The target is a PfkB domain-containing carbohydrate kinase protein from Pseudomonadota: MSHDVSVVGLYILDVLGRPVDAIPPGGNVEFIDEIRLTVAGTAGGTVVDLAKLGLNCLAVGAVGDDEKADFVIATLQRFGVDTAQMQRLKGVPTSASILNIRHNGDRPALHARGASDHFEIVGQCAGCSAGAADHPSWRNWSSGQA

The starting design is a 77-residue minibinder: EYTVKLYVKKEYKDKVKEYFPDYDFYYERDSDGDEYFYIQLPKKDDDGYSDVAAVVANSEKNLDAALKVVKEKYEEE

Folding the sequences together gives this model.
Amino acid sequence: MSHDVSVVGLYILDVLGRPVDAIPPGGNVEFIDEIRLTVAGTAGGTVVDLAKLGLNCLAVGAVGDDEKADFVIATLQRFGVDTAQMQRLKGVPTSASILNIRHNGDRPALHARGASDHFEIVGQCAGCSAGAADHPSWRNWSSGQA
Amino acid sequence: EYTVKLYVKKEYKDKVKEYFPDYDFYYERDSDGDEYFYIQLPKKDDDGYSDVAAVVANSEKNLDAALKVVKEKYEEE
């Protein structure tokens, strides 16, 4: 019971490239300034920002059992976020987006669905007690045959 | 079309209303009998999800910090 805030929700890997105004035609290579990986989703960005403010945070959510999940969990841990309640769902990939950031700031996305499709808060915010260290129970993927 | 349901403990309704005054509050009870409410925030990006989130804080001060972060991520410019 040591967390200031628990953030429950979706944890997604974003791959951001900038600037990308167009995808080069087949076989061609164009150079851009930056490719960046970030933890995103409704909970991912929020919990990282709260950790940066110095709060003791618990992340609660689901990722796949793949290299994208390894990055998400390691990144949360690097910011000091407790990941003990992150579930790895077997048989599905971690959800992820490629964000092509244009010079004008537009961010069109290519999204690959995954573990986030199998995660839901089902009236099970039982962890919404007086203690922030309590966190919602997730009734997530019960038929996940890995 | 796609939304984010933001779940918060019912005892903090006034703090949530401070940050999101124009949203309807929806009431829900889990299978253990615990009560919470949520608001539905619109998604700016159509990434193919209706999302969920819950923020559970150990004090109103820590909830205030969390709601400020949430508002910054979902508020229009």

At the site, the binder's fourth strand and adjoining loop pair, backbone to backbone, with target Asp4, Ser6 and Val8. Its second helix lies against the target helix bearing Thr46, Asp49 and Leu50. Every structure and effect described here comes from computation, not measurement. Each trial mutates the incumbent, the best design so far.

Trial 1. Does methionine in place of binder Asn58 improve binding?

Result: No, predicted binding is weaker. This loop residue keeps its backbone hydrogen bond to target Asp4 and adds packing against His3 and Val5. However, the pose shifts and other contacts disappear, including binder Tyr49's hydrogen bond to target His111, which may outweigh the gains.

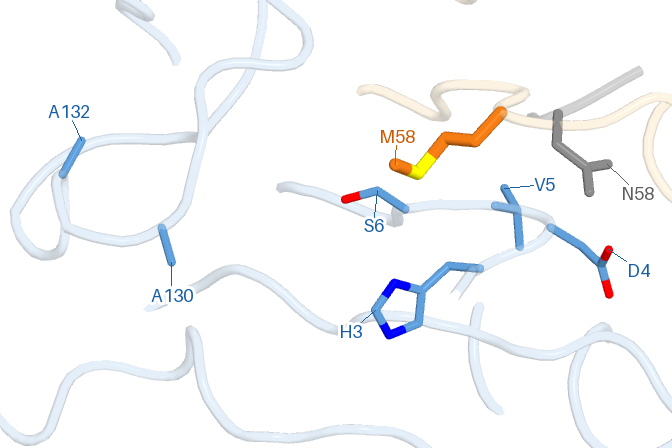
Methionine in place of Asn58 near target His3, Asp4 and Val5, with the old side chain gray, the new one orange and target residues blue. Only one of the repeated predictions is pictured each time, with dashes for its possible hydrogen bonds; the text counts only contacts that most of the models share.

Trial 2. Does isoleucine in place of binder Ala66 raise, lower or preserve binding?

Result: It raises predicted binding, and this design becomes the incumbent. Alanine, on the second helix, touches target Leu50, whereas isoleucine reaches Val5 and Leu55, plausibly filling a hydrophobic space better. As the pose adjusts, binder Ser59 and Tyr74 gain hydrogen bonds to target Asp4 and Thr46, respectively.

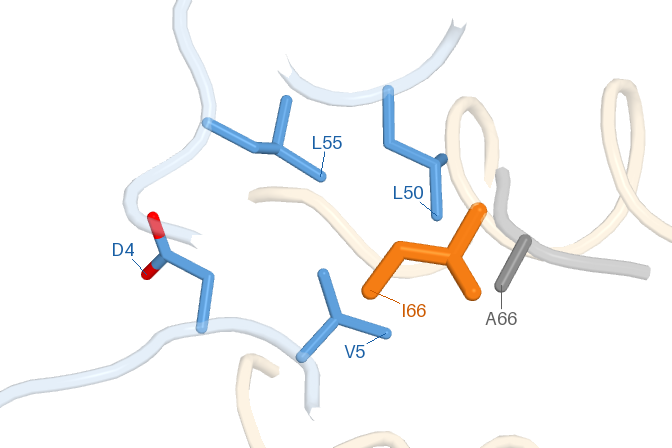
Isoleucine in place of Ala66, with target Val5, Leu50 and Leu55.

Trial 3. True or false: with arginine in place of Tyr7, the binder holds less tightly than the incumbent?

Result: True, it is predicted to bind less tightly. In the incumbent, this first-strand tyrosine rests against target His135, while arginine meets Gly131 in a shifted pose. Glycine presumably offers little in exchange for a histidine ring.

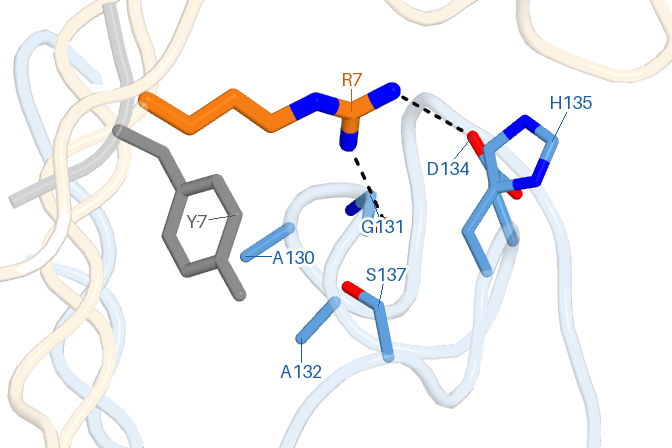
Arginine in place of Tyr7, with target Gly131 and His135.

Trial 4. What happens to binding with isoleucine in place of binder Glu28 and histidine in place of Ser59?

Result: Modelled binding becomes weaker. On the second strand, position 28 trades a glancing contact with target His135 for packing against Cys125 and Cys128. Loop position 59 loses its hydrogen bond to target Asp4 and only grazes that residue. This loss could be responsible, but neither mutation is tested alone.

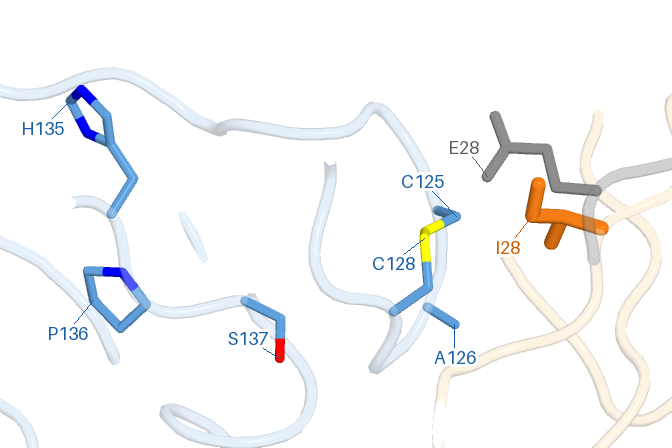
Isoleucine in place of Glu28, with target Cys125, Cys128 and His135.

Trial 5. Are aspartate in place of binder Asn62 and leucine in place of Tyr74 likely to harm binding?

Result: Yes, the predicted harm is large. In the incumbent, loop residue Asn62 touches target Leu55, and Tyr74, on the second helix, hydrogen-bonds to target Thr46 and the Thr42 backbone. Leucine's side chain cannot make those bonds, and aspartate may sit poorly beside a hydrophobic residue. The variant cannot be placed reliably on the target, so both explanations remain conjecture.

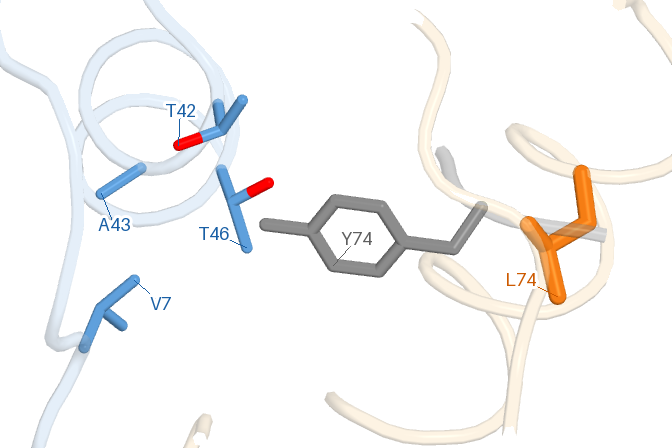
Leucine in place of Tyr74, overlaid on the incumbent's pose beside target Thr42 and Thr46.

Trial 6. Does glutamine in place of Tyr7 make the binder bind better?

Result: No, computed binding stays about the same, and the incumbent stands. Packing against target His135 gives way to hydrogen bonds with Ser129 and the Gly127 backbone. These may compensate for the lost ring in a way that arginine's contact does not.

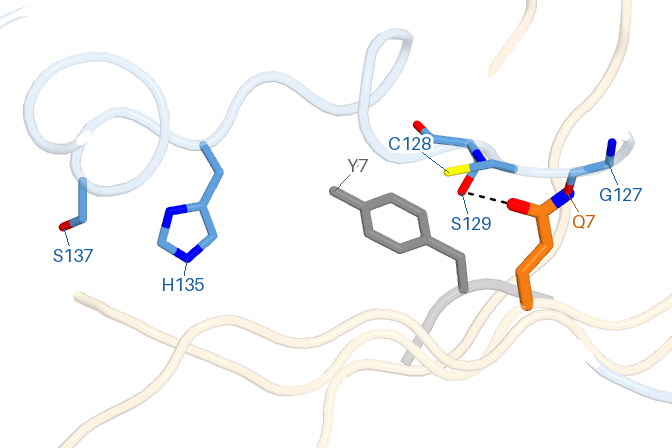
Glutamine in place of Tyr7, with target Gly127, Ser129 and His135.

Trial 7. Is binding raised, lowered or preserved by serine in place of binder Asn58?

Result: It is preserved in the prediction, and asparagine stays. Both residues make the same backbone hydrogen bond to target Asp4. Methionine makes it too yet fares worse, suggesting that a smaller, polar side chain suits this loop.

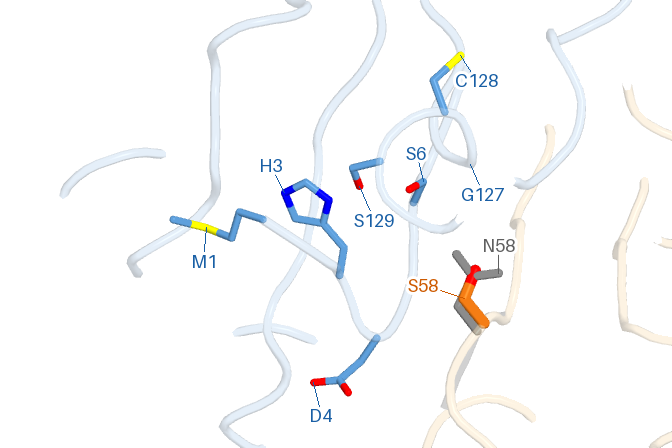
Serine in place of Asn58, with target His3, Asp4 and Ser6.

Trial 8. True or false: tyrosine in place of binder Ser31, with aspartate in place of Ser59, loosens binding?

Result: True, binding is expected to be looser. Loop position 31, previously without a lasting contact, now lies against target Arg139 and Trp141. Position 59 exchanges its hydrogen bond to target Asp4 for a close approach of two negative charges. Repulsion is a plausible cause, though the paired mutations prevent a firm assignment.

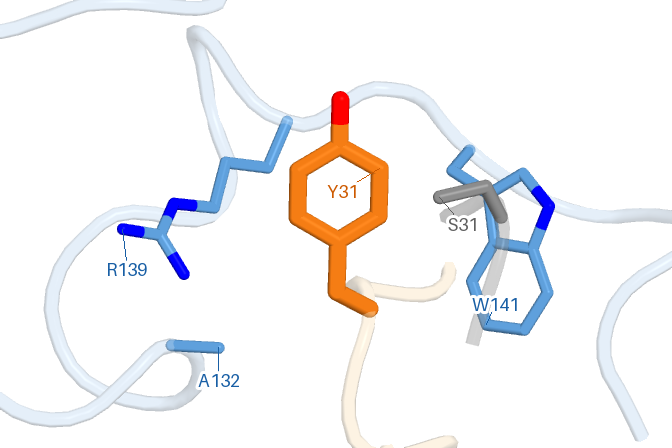
Tyrosine in place of Ser31 near target Arg139 and Trp141, with the incumbent overlaid on the variant's pose.

Trial 9. What consequence does aspartate in place of binder Tyr74 have?

Result: Predicted binding becomes weaker. Tyrosine hydrogen-bonds to target Thr42 and Thr46 and packs against the latter, whereas aspartate holds no consistent contact. It is probably too short to span the gap.

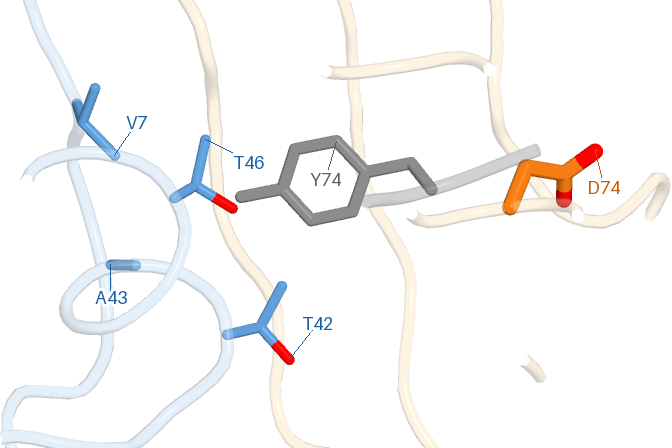
Aspartate in place of Tyr74, with target Thr42 and Thr46.

Trial 10. Is harm likely from valine in place of binder Asp51 and isoleucine in place of Val56?

Result: No, the pair is predicted to help, and both join Ile66 in the new incumbent. Loop position 51 moves from target Leu10 to Ile121, now offering a nonpolar side chain to a nonpolar partner. Strand position 56 keeps its backbone bond to target Ser6 and trades packing against Trp138 for Ser6 and His135. Binder Val52 and Ala53 also gain contacts with target Thr42. Either mutation, or both, could supply the benefit.

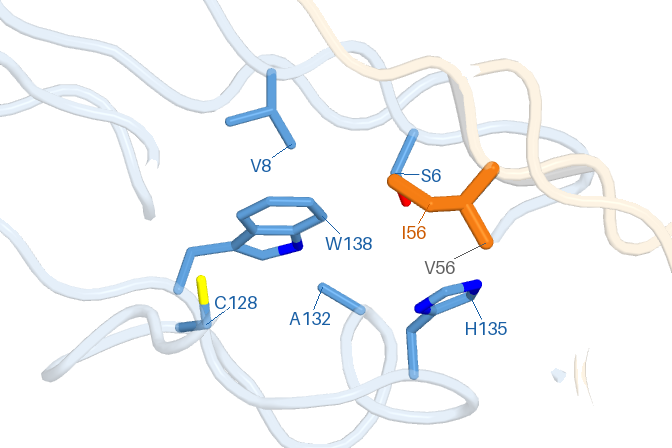
Isoleucine in place of Val56, with target Ser6, His135 and Trp138.

Trial 11. Does isoleucine in place of binder Ala54 strengthen binding?

Result: No, modelled binding is about the same, so alanine stays. This strand position keeps its backbone bond to target Val8 and adds packing against Val8, Ile121 and Trp138. The contacts do not explain why this brings no gain.

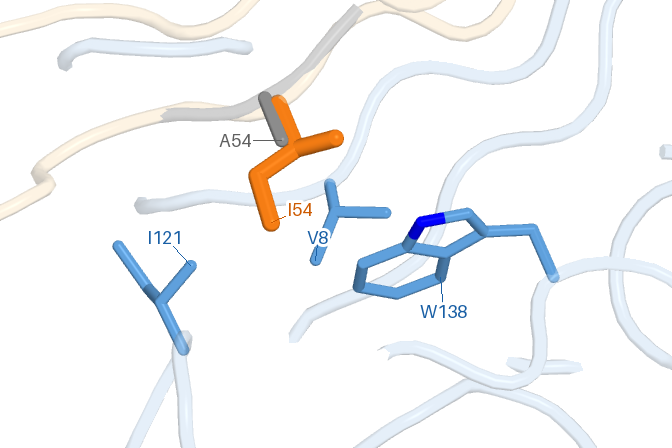
Isoleucine in place of Ala54, with target Val8, Ile121 and Trp138.

Trial 12. Does tyrosine in place of binder Val69 raise, lower or preserve binding?

Result: It lowers predicted binding. Valine, on the second helix, touches only target Leu50, while tyrosine also reaches Thr46, Asp49 and Leu53 and hydrogen-bonds to Asp49. But binder Lys73, one turn along, loses its packing against target Thr46 and Asp49. The ring appears to gain contacts at its neighbor's expense.

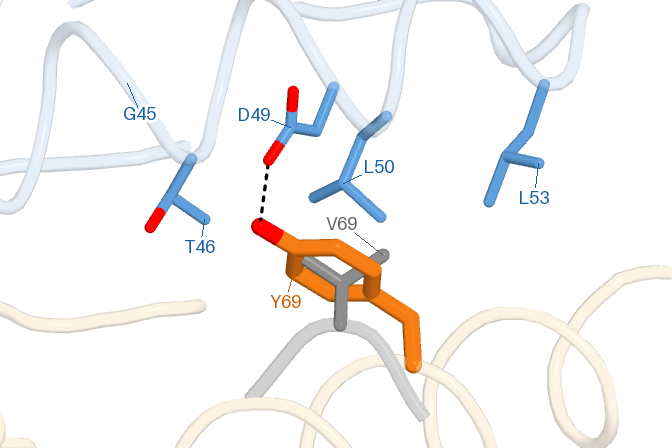
Tyrosine in place of Val69, with target Thr46, Asp49, Leu50 and Leu53.

Trial 13. True or false: with threonine in place of Val52 and tyrosine in place of Val69, the binder holds less tightly than the incumbent?

Result: True, computed binding is weaker. Loop position 52 switches its backbone hydrogen bond from target Thr42 to Leu10 and packs against both. Binder Tyr69 again spreads over the target helix while binder Lys73 loses packing, a cost that threonine apparently cannot offset.

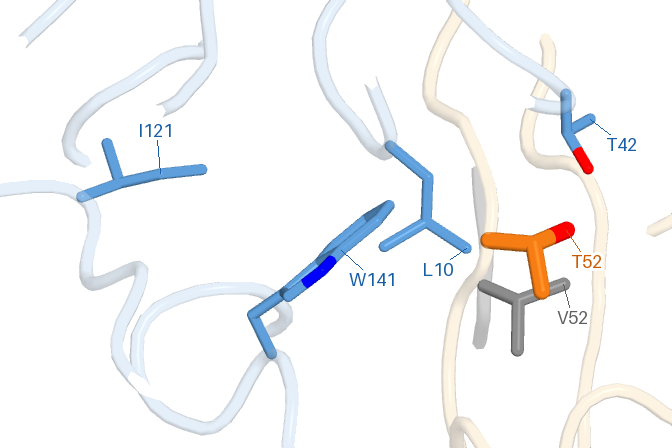
Threonine in place of Val52, with target Leu10 and Thr42.

Trial 14. What follows from leucine in place of binder Tyr2 together with tyrosine in place of Val69?

Result: Predicted binding becomes far weaker. Binder Tyr69 again hydrogen-bonds to target Asp49, and binder Lys73 and Tyr74 both lose packing against the target helix. The drop exceeds that with Tyr69 alone, which implicates leucine. Neither residue at this first-strand position keeps contact with the target, so the effect may be indirect, perhaps through the binder's own fold.

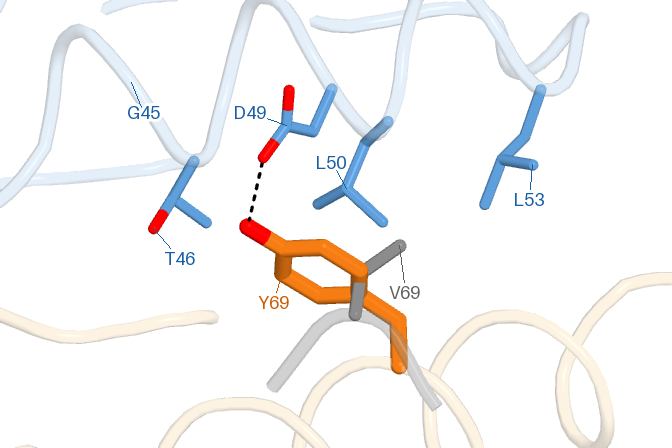
Tyrosine in place of Val69, with target Thr46, Asp49 and Leu50.

Trial 15. Is leucine in place of binder Ala53 likely to be harmful?

Result: Yes, predicted binding falls sharply. Alanine, on the fourth strand, touches target Thr42, and leucine adds Ala43. The pose shifts, and binder Tyr74 loses its packing against target Thr46. The larger side chain may wedge apart a closely fitted region.

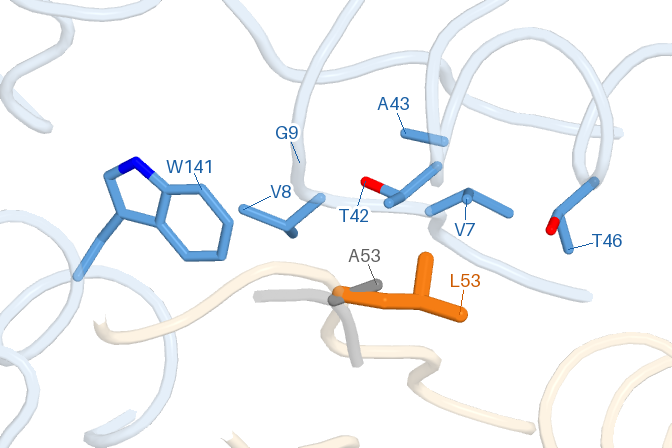
Leucine in place of Ala53, with target Thr42, Ala43 and Thr46.

Trial 16. Do glutamate in place of binder Ser31 and tryptophan in place of Tyr36 improve binding?

Result: No, expected binding stays about the same, and neither is kept. Glutamate gives the previously unengaged loop position a salt bridge to target Arg139, while tryptophan, on the third strand, rests against target Pro136 as tyrosine does. The salt bridge may only just repay the cost of stripping water from its charges.

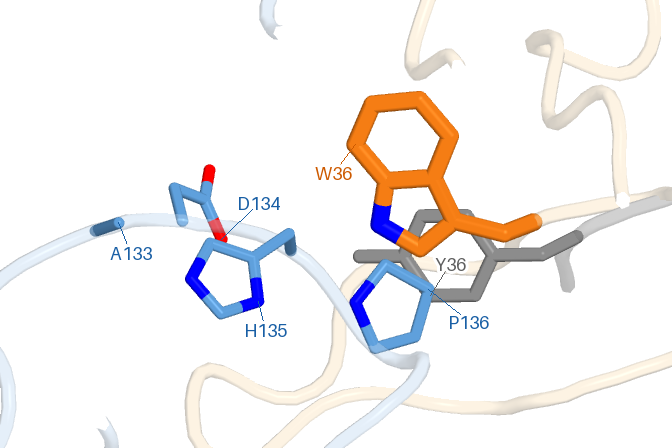
Tryptophan in place of Tyr36, with target His135 and Pro136.

The best design overall comes from trial 10 and carries valine in place of Asp51, isoleucine in place of Val56 and isoleucine in place of Ala66. It is predicted to bind far better than the start, through a confidently modelled interface.

Its sequence is: EYTVKLYVKKEYKDKVKEYFPDYDFYYERDSDGDEYFYIQLPKKDDDGYSVVAAVIANSEKNLDAILKVVKEKYEEE

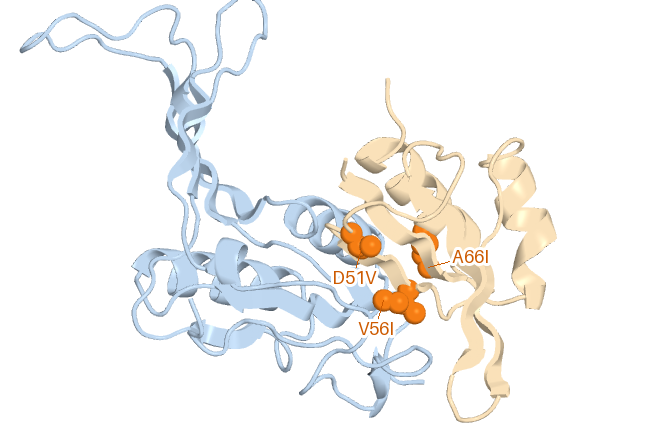
The final complex, with the target pale blue, the binder pale orange and the side chains that differ from the start as orange spheres.

So what does this target want? The predictions favor backbone pairing from binder positions 54, 56 and 58 to target Val8, Ser6 and Asp4, supported by branched hydrophobic side chains. Binder Ile66 meets target Val5 and Leu55, while binder Val51 and Ile56, tested only together, meet target Ile121 and His135. Along the target helix, the predictions favor a compact binder Val69, a salt bridge from binder Lys73 to target Asp49, and hydrogen bonds from binder Tyr74 to target Thr42 and Thr46. Small, neutral polar residues appear to suit binder positions 58 and 59, and position 54 accepts alanine or isoleucine.

On the binder, the predictions argue against leucine at 53, tyrosine at 69, methionine at 58, arginine at 7 and giving up the hydrogen bonds of Tyr74. More tentatively, they discourage leucine at 2 and a negative charge beside target Asp4. Added bulk seems least welcome where it disturbs the packing of binder Lys73 and Tyr74 against the target helix.